How can a nanobody cover a surface where oily side chains lie among acidic ones? This site on the sulfurtransferase complex subunit TusB, from a Theionarchaea archaeon, presents both kinds across its helices, strands and loops. All structures and binding effects described here are computed, and none has been measured.

Target sequence: MLYIVNKSPYSSHSLESCLKIAKEGDSVLLIEDGVLGVSHELVSKTQEKGISVYVLEADAHARGIQSPIPVVDYGGFVDLVAADGVVTWS

Starting nanobody: QVQLQESGGGLVQAGGSLRLSCAASGTLSDNNIMGWYRQAPGKEREFVAAIDRYGYISYADSVKGRFTISRDNAKNTVYLQMNSLKPEDTAVYYCAVLDLDYEEQKVDLYWGQGTQVTVSS

This is the structural model for those sequences.
């Protein structure tokens, strides 16, 4: 399953809620203001469950963020959507 | 539903140029990414280039400096200018549109039927 998180964990519970339902082998993509959370401890906790966490390059670039977690460009975004076939917006 | 219409494929000699076009019809959200993938016989489909509505571009490393993607937002049309073509660029080129509707919390991925590009040595 692919989860899209577009809200900051500093102002929303979206990432926290995603962590409660996502399972090993699932993916999370941070987009828009969600990219502000790249260093948040919830990201590390999510990765510890065997969940892959990615940041969209375009949105990180727009916000001047250097990401410590894997970054995907638009090709990677399309690939994630195509591979899972089911996209859940958190 | 969104429908994609591709054009511009063909046969060209190595070193030559082609320009691909893809027009999207139907209703798209304001937030969409348009791009190109390609698939050679016996290989997996691979990313070529993509562009968002604001002009932010992603290229595959294999095409950087040779291919240029652009779009016309008013026509919902994406273009791929392919220069300095090589035999290894031979593939079916597919248009792709990733439509992001933040209000409806919906992501849709649309594919074209593909257009053949053949580069002879």
């Amino acid at each position: 399953m692919l989860y899209i998180v577009n809200k900051s964990p500093y102002s929303s519970h979206s990432l926290e809620s995603c962590l409660k339902i996502a399972k090993e082998g699932d993916s999370v993509l941070l987009i828009e203001d969600g990219v502000l959370g790249v260093s948040h401890e919830l990201v590390s906790k999510t990765q510890e469950k065997g969940i892959s966490v990615y940041v969209l390059e375009a949105d990180a670039h727009a916000r001047g963020i250097q990401s410590p977690i894997p970054v995907v460009d638009y090709g990677g975004f399309v690939d994630l959507v195509a591979a899972d076939g089911v996209v859940t917006w958190s | 539903q969104v429908q994609l219409q591709e054009s511009g494929g063909g046969l060209v000699q190595a070193g030559g140029s082609l320009r691909l076009s893809c027009a999207a019809s139907g209703t798209l959200s304001d937030n969409n990414i348009m791009g190109w993938y390609r698939q050679a016989p016996g290989k997996e489909r691979e990313f070529v280039a993509a562009i968002d509505r604001y002009g932010y571009i992603s290229y595959a490393d294999s095409v950087k400096g040779r291919f240029t993607i652009s779009r016309d937002n008013a026509k919902n049309t994406v273009y791929l200018q392919m220069n300095s073509l090589k035999p290894e660029d031979t593939a079916v080129y597919y248009c792709a549109v990733l439509d992001l509707d933040y209000e409806e919390q919906k992501v849709d991925l649309y594919w074209g039927q593909g257009t053949q590009v053949t580069v002879s040595s």

Residues are numbered sequentially along each chain, without an antibody scheme. Initially, the binder's CDR2 loop lies by target Y74, its framework meets target G75 and V78, and its CDR3 loop reaches target F77, V81 and I31. Each step changes the working design, the best binder so far.

## Step 1: Positions 105 and 106

What follows from Q to K at position 105 together with K to R at position 106, both in CDR3?

Prediction: Predicted binding is stronger, and both changes enter the working design. Neither original residue holds a steady contact. Afterward, K105 only grazes target T88 and R106 remains free, so the contacts do not explain the gain.

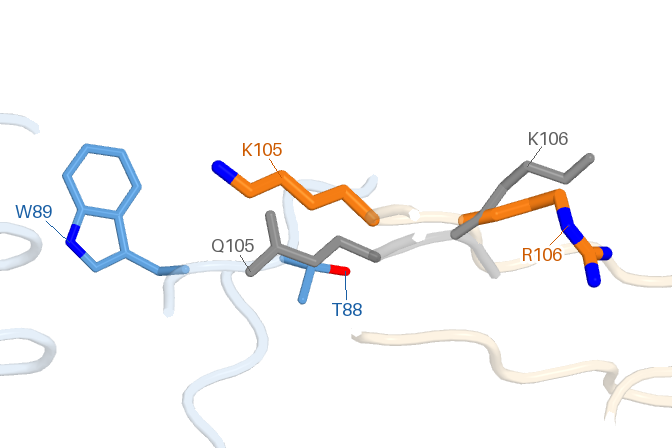
Q to K at position 105 and K to R at position 106, with old side chains gray, new ones orange, and target T88 and W89 blue. Here and below, any dashes link polar atoms that lie close in one sampled model; the description keeps to bonds found in a majority of the models.

## Step 2: Position 103

Does shortening a CDR3 acid, E to D at position 103, matter?

Prediction: Predicted affinity is about level, so E103 stays. The charge is preserved, and neither residue steadily touches the target here.

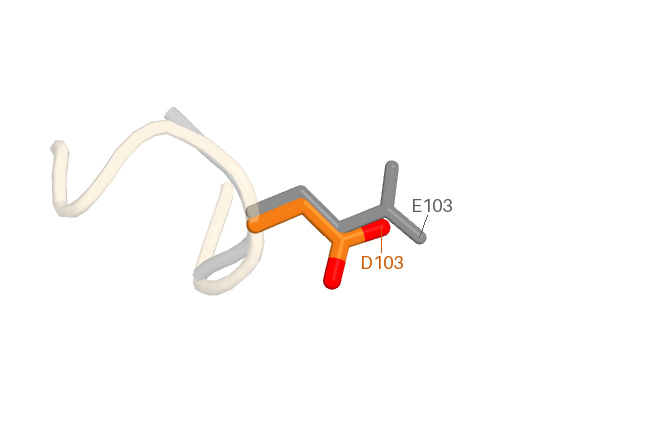
E to D at position 103, with no target residue close enough to show.

## Step 3: Positions 58 and 102

How does the binder fare with S to G at position 58 and Y to N at position 102?

Prediction: It is expected to be a much weaker binder, and both changes are dropped. In CDR2, S58 rests against target D73 and hydrogen-bonds to the Y74 backbone, while Y102 in CDR3 covers target I31, E32 and T88. The variant cannot be placed reliably, leaving its contacts and each change's share unknown.

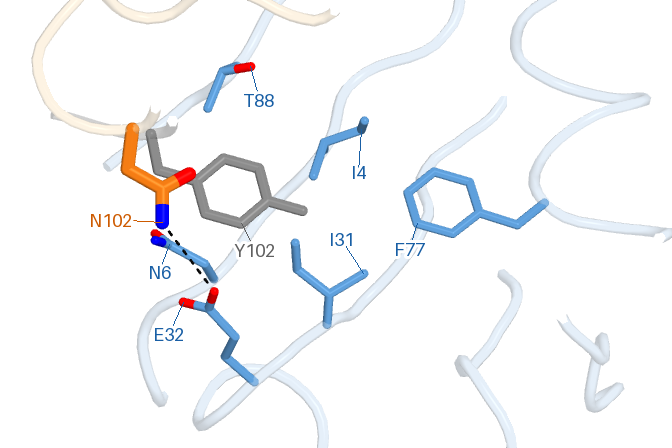
Y to N at position 102, near target I31, E32 and T88.

## Step 4: Position 107

What does V to S at position 107 do in CDR3?

Prediction: Predicted affinity falls sharply, so V107 stays. Valine nestles against target I4, V81 and V86, whereas serine only brushes I4, V86 and T88. A small polar side chain probably leaves this oily patch poorly covered.

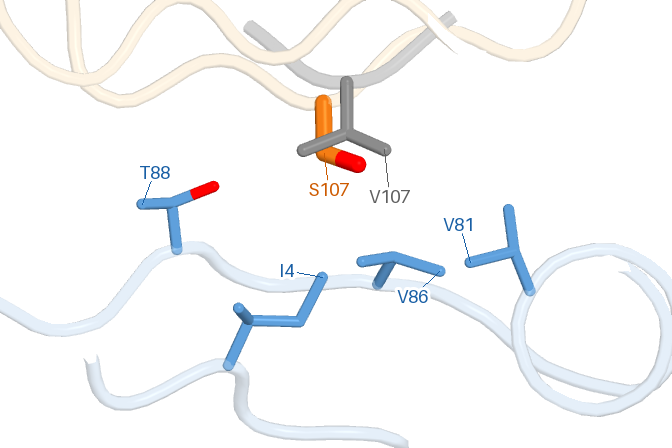
V to S at position 107, beside target I4, V81 and V86.

## Step 5: Position 98

What happens with L to T at position 98, early in CDR3?

Prediction: The variant scores about level with the working design, which keeps L98. Leucine touches target F77, V78 and V81, and the smaller threonine only F77. Hydrogen bonds also shift: binder N31 gains one to target E32, while binder Y37 and D52 lose theirs to the side chains of target D79 and Y74. Gains and losses may offset each other.

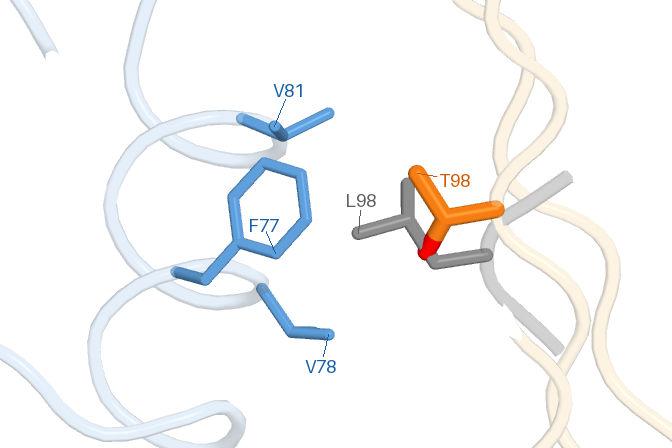
L to T at position 98, facing target F77, V78 and V81.

## Step 6: Positions 56 and 102

What comes of pairing Y to K at position 56 with Y to I at position 102?

Prediction: Predicted binding is weaker, and the pair is discarded. In CDR2, K56 still meets target A58 and Y74 but lacks tyrosine's hydrogen bond to E57 and contact with H61. Binder I102 keeps target T88 while giving up I31 and E32. Either loss could contribute.

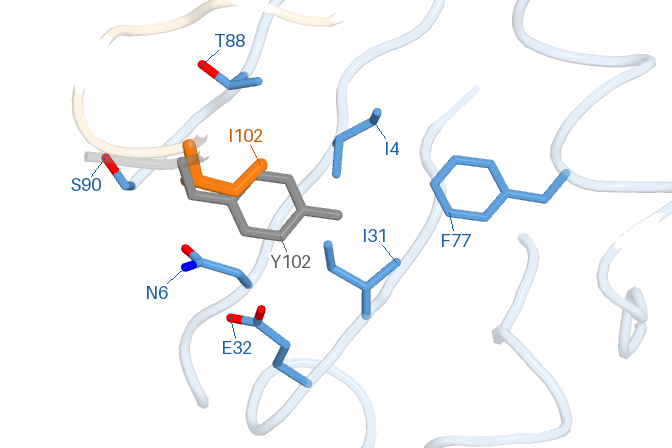
Y to I at position 102, near target I31, E32 and T88.

## Step 7: Position 102

What does Y to I at position 102 do alone?

Prediction: Predicted affinity rises, and I102 joins the working design. Isoleucine retains target I31 and T88 and trades E32 for N6, while binder N31 gains a hydrogen bond to target E32. A compact branched side chain may fit better than a ring. The result also points to K56 as the likely liability in step 6.

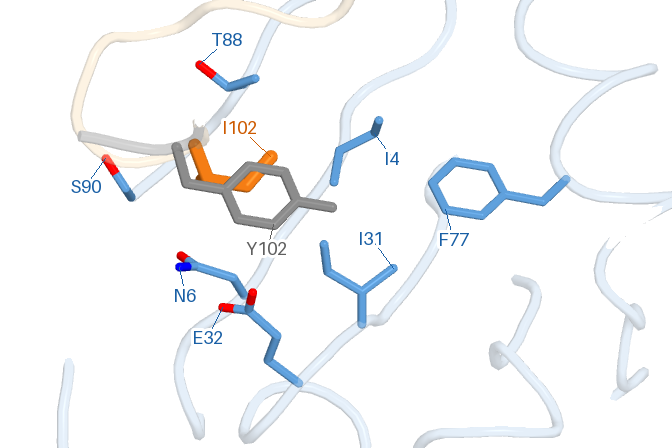
Y to I at position 102, among target N6, I31 and T88.

## Step 8: Position 98

How does introducing a ring, L to Y at position 98, play out?

Prediction: This design scores far below the working design, so leucine remains. Tyrosine touches the same target F77, V78 and V81, but binder V107 loses target I4 and V81, and binder Y37 loses its hydrogen bond to the target G75 backbone. The ring seems to push neighboring contacts apart.

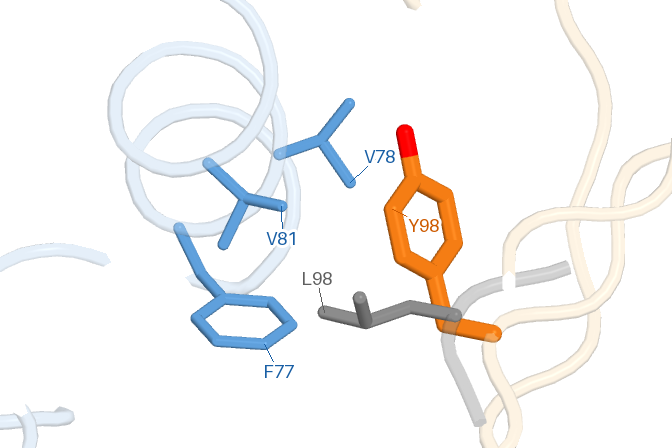
L to Y at position 98, against target F77, V78 and V81.

## Step 9: Position 100

What about the same exchange farther along CDR3, L to Y at position 100?

Prediction: The variant is expected to be a stronger binder, and Y100 is carried forward. Leucine meets only target F77, while tyrosine also reaches I31. Binder I33 and S58 gain packing against target F77 and Y74, respectively, although binder N31 loses its hydrogen bond. There appears to be room here for a ring to cover more hydrophobic surface.

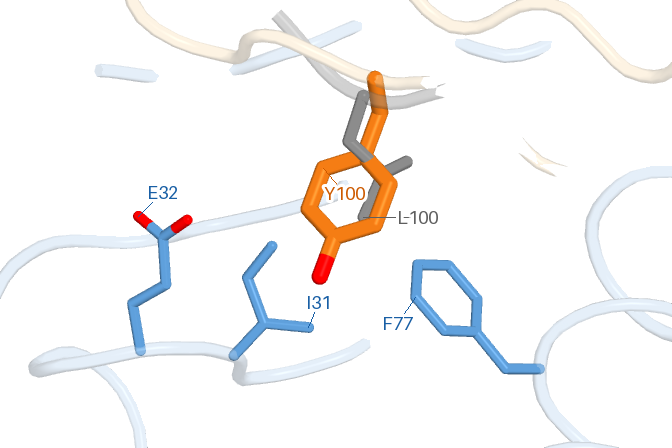
L to Y at position 100, beside target I31, E32 and F77.

## Step 10: Positions 102 and 105

What results from I to F at position 102 plus K to D at position 105?

Prediction: Predicted affinity falls, and neither change is kept. Like isoleucine in the working design, F102 contacts target I4, N6, I31 and T88. Binder D105 turns a glancing contact with target T88 into a hydrogen bond, yet binder Y100 loses target I31 and binder E103 loses a hydrogen bond to target N6. Added bulk, reversed charge or both could be responsible.

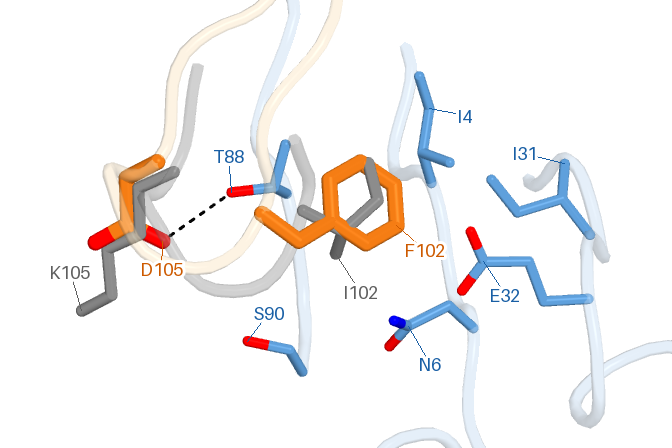
I to F at position 102 and K to D at position 105, near target N6, I31 and T88.

## Step 11: Position 56

How does Y to S at position 56 affect binding?

Prediction: Predicted binding is weaker, so Y56 stays. Tyrosine lies across target E57, A58, H61 and Y74 and hydrogen-bonds to E57. Serine merely skims A58 and Y74, and binder Y100 slips off target I31. A hydroxyl without the ring's reach is apparently insufficient.

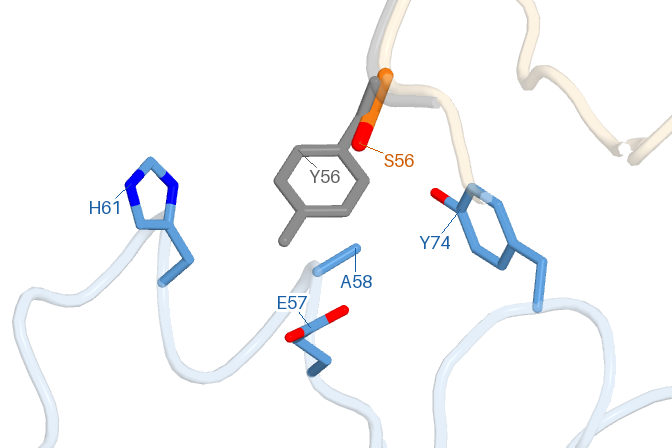
Y to S at position 56, by target E57, A58, H61 and Y74.

## Step 12: Position 52

What is the effect of D to A at position 52 in CDR2?

Prediction: Predicted affinity hardly moves, and D52 is retained. Alanine loses the hydrogen bond to target Y74 but still rests against it, now joined by binder F47 and A50. That packing may compensate.

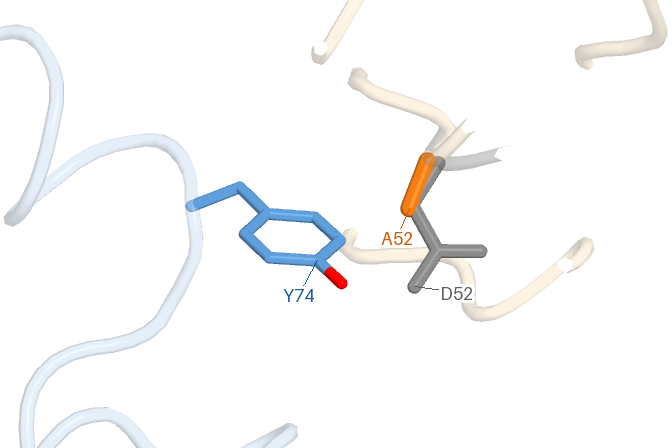
D to A at position 52, next to target Y74.

## Step 13: Positions 98 and 105

Where do L to M at position 98 and K to S at position 105 leave the binder?

Prediction: It scores below the working design and is set aside. Methionine keeps leucine's partners, target F77, V78 and V81, and serine hydrogen-bonds to target T88, which lysine only grazes. Binder Y100, however, loses target I31. The cost cannot be assigned to either change alone.

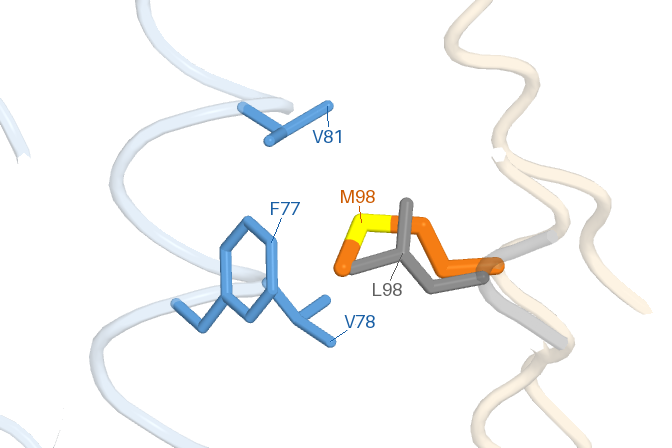
L to M at position 98, facing target F77, V78 and V81.

## Step 14: Position 102

How does the site respond to I to E at position 102?

Prediction: Predicted binding is far weaker, and I102 stays. Glutamate hydrogen-bonds to target N6 but gives up isoleucine's packing and sits close to the negative target E32. Binder E103 also loses its bond to target N6. Charge repulsion and lost hydrophobic contact probably outweigh the new bond.

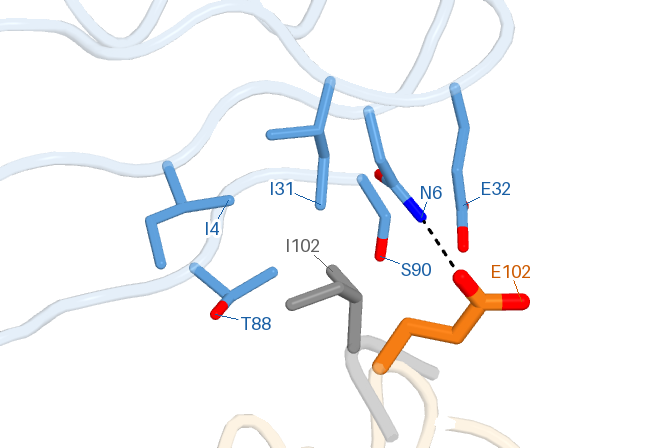
I to E at position 102, near target N6, I31 and E32.

## Step 15: Position 98

What does L to H at position 98 bring?

Prediction: Predicted affinity falls steeply, and leucine is kept. Histidine holds target F77 and V78 but misses V81, while binder L109 loses target V81 and A82. A rigid, polar ring likely fits poorly against this hydrophobic helix face.

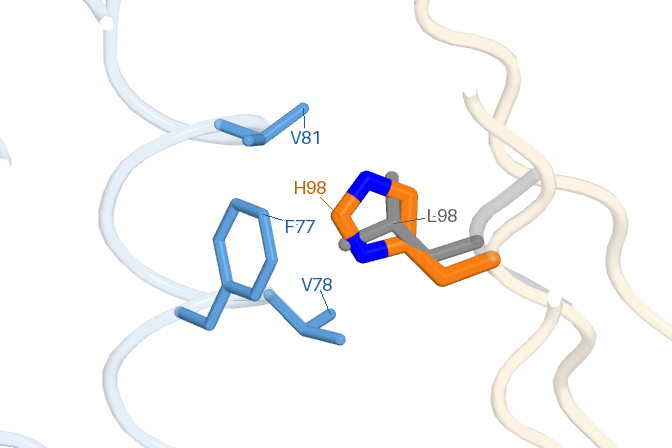
L to H at position 98, against target F77, V78 and V81.

## Step 16: Position 52

What if the side chain goes entirely, with D to G at position 52?

Prediction: Predicted binding is essentially unchanged, and the working design keeps aspartate. Glycine loses the hydrogen bond and scarcely reaches target Y74, but binder A50 gains contact there. As with alanine, the bond appears dispensable.

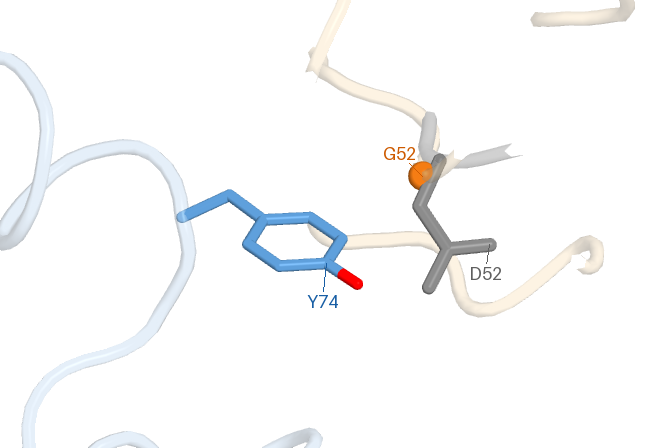
D to G at position 52, next to target Y74.

## Step 17: Position 33

Does I to L at position 33 in CDR1 make a difference?

Prediction: The two designs score about the same, so I33 remains. These equally sized oily residues both lie against target Y74 and F77, suggesting that their branching matters little.

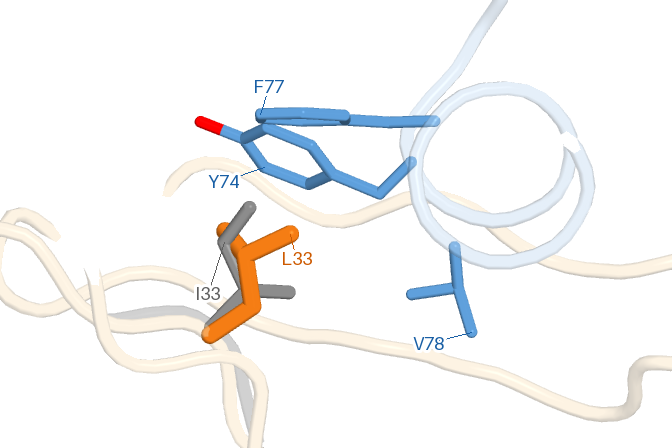
I to L at position 33, beside target Y74, F77 and V78.

## Step 18: Position 98

With binder Y100 now present, how does L to Y at position 98 fare?

Prediction: The variant is again expected to be a much weaker binder and is dropped. Tyrosine keeps target F77 and V81 but loses V78. Binder V107 and L109 both lose target V81, and binder W111 loses target V78, which again suggests crowding.

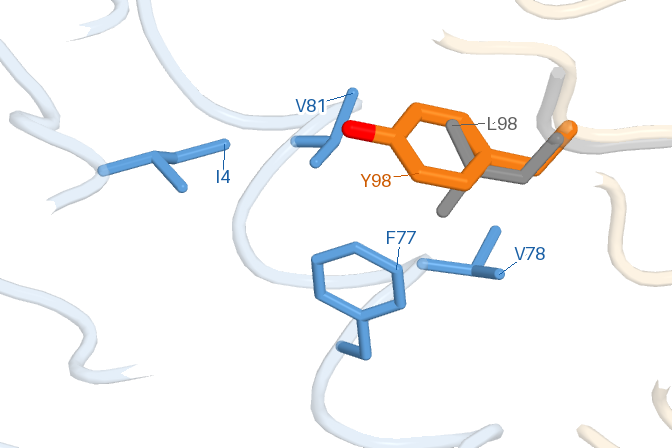
L to Y at position 98, among target I4, F77, V78 and V81.

## The final design

The best design combines Q to K at position 105, K to R at position 106, Y to I at position 102 and L to Y at position 100. Its predicted binding is far stronger than that of the starting nanobody, and its interface is modelled with confidence.

Final sequence: QVQLQESGGGLVQAGGSLRLSCAASGTLSDNNIMGWYRQAPGKEREFVAAIDRYGYISYADSVKGRFTISRDNAKNTVYLQMNSLKPEDTAVYYCAVLDYDIEEKRVDLYWGQGTQVTVSS

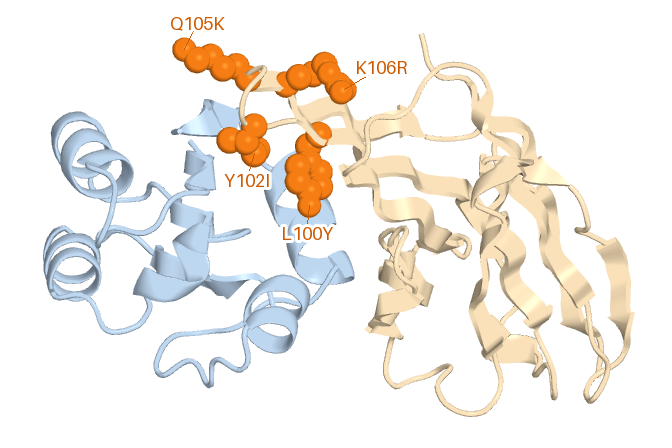
The final complex, with the target pale blue, the binder pale orange and side chains that differ from the start as orange spheres.

## What this target wants

The predictions favor closely fitted hydrophobic side chains in CDR3. Binder position 98 suits leucine, or tolerates threonine, against the helix bearing target F77, V78 and V81. Tyrosine at position 100 spans target I31 and F77, isoleucine at position 102 fits by target I31 and T88, and valine at position 107 covers target V81 and V86. In CDR2, position 56 favors tyrosine, which reaches target E57 and H61. Binder K105 and R106 are favored as a pair, for unclear reasons. Binder Y37, F47, L109 and W111 also line the interface but remain untested.

Binder position 52 tolerates smaller residues, and position 33 accepts leucine. The predictions argue against rings at position 98, serine at position 56 or 107, and an acid at position 102 beside target E32.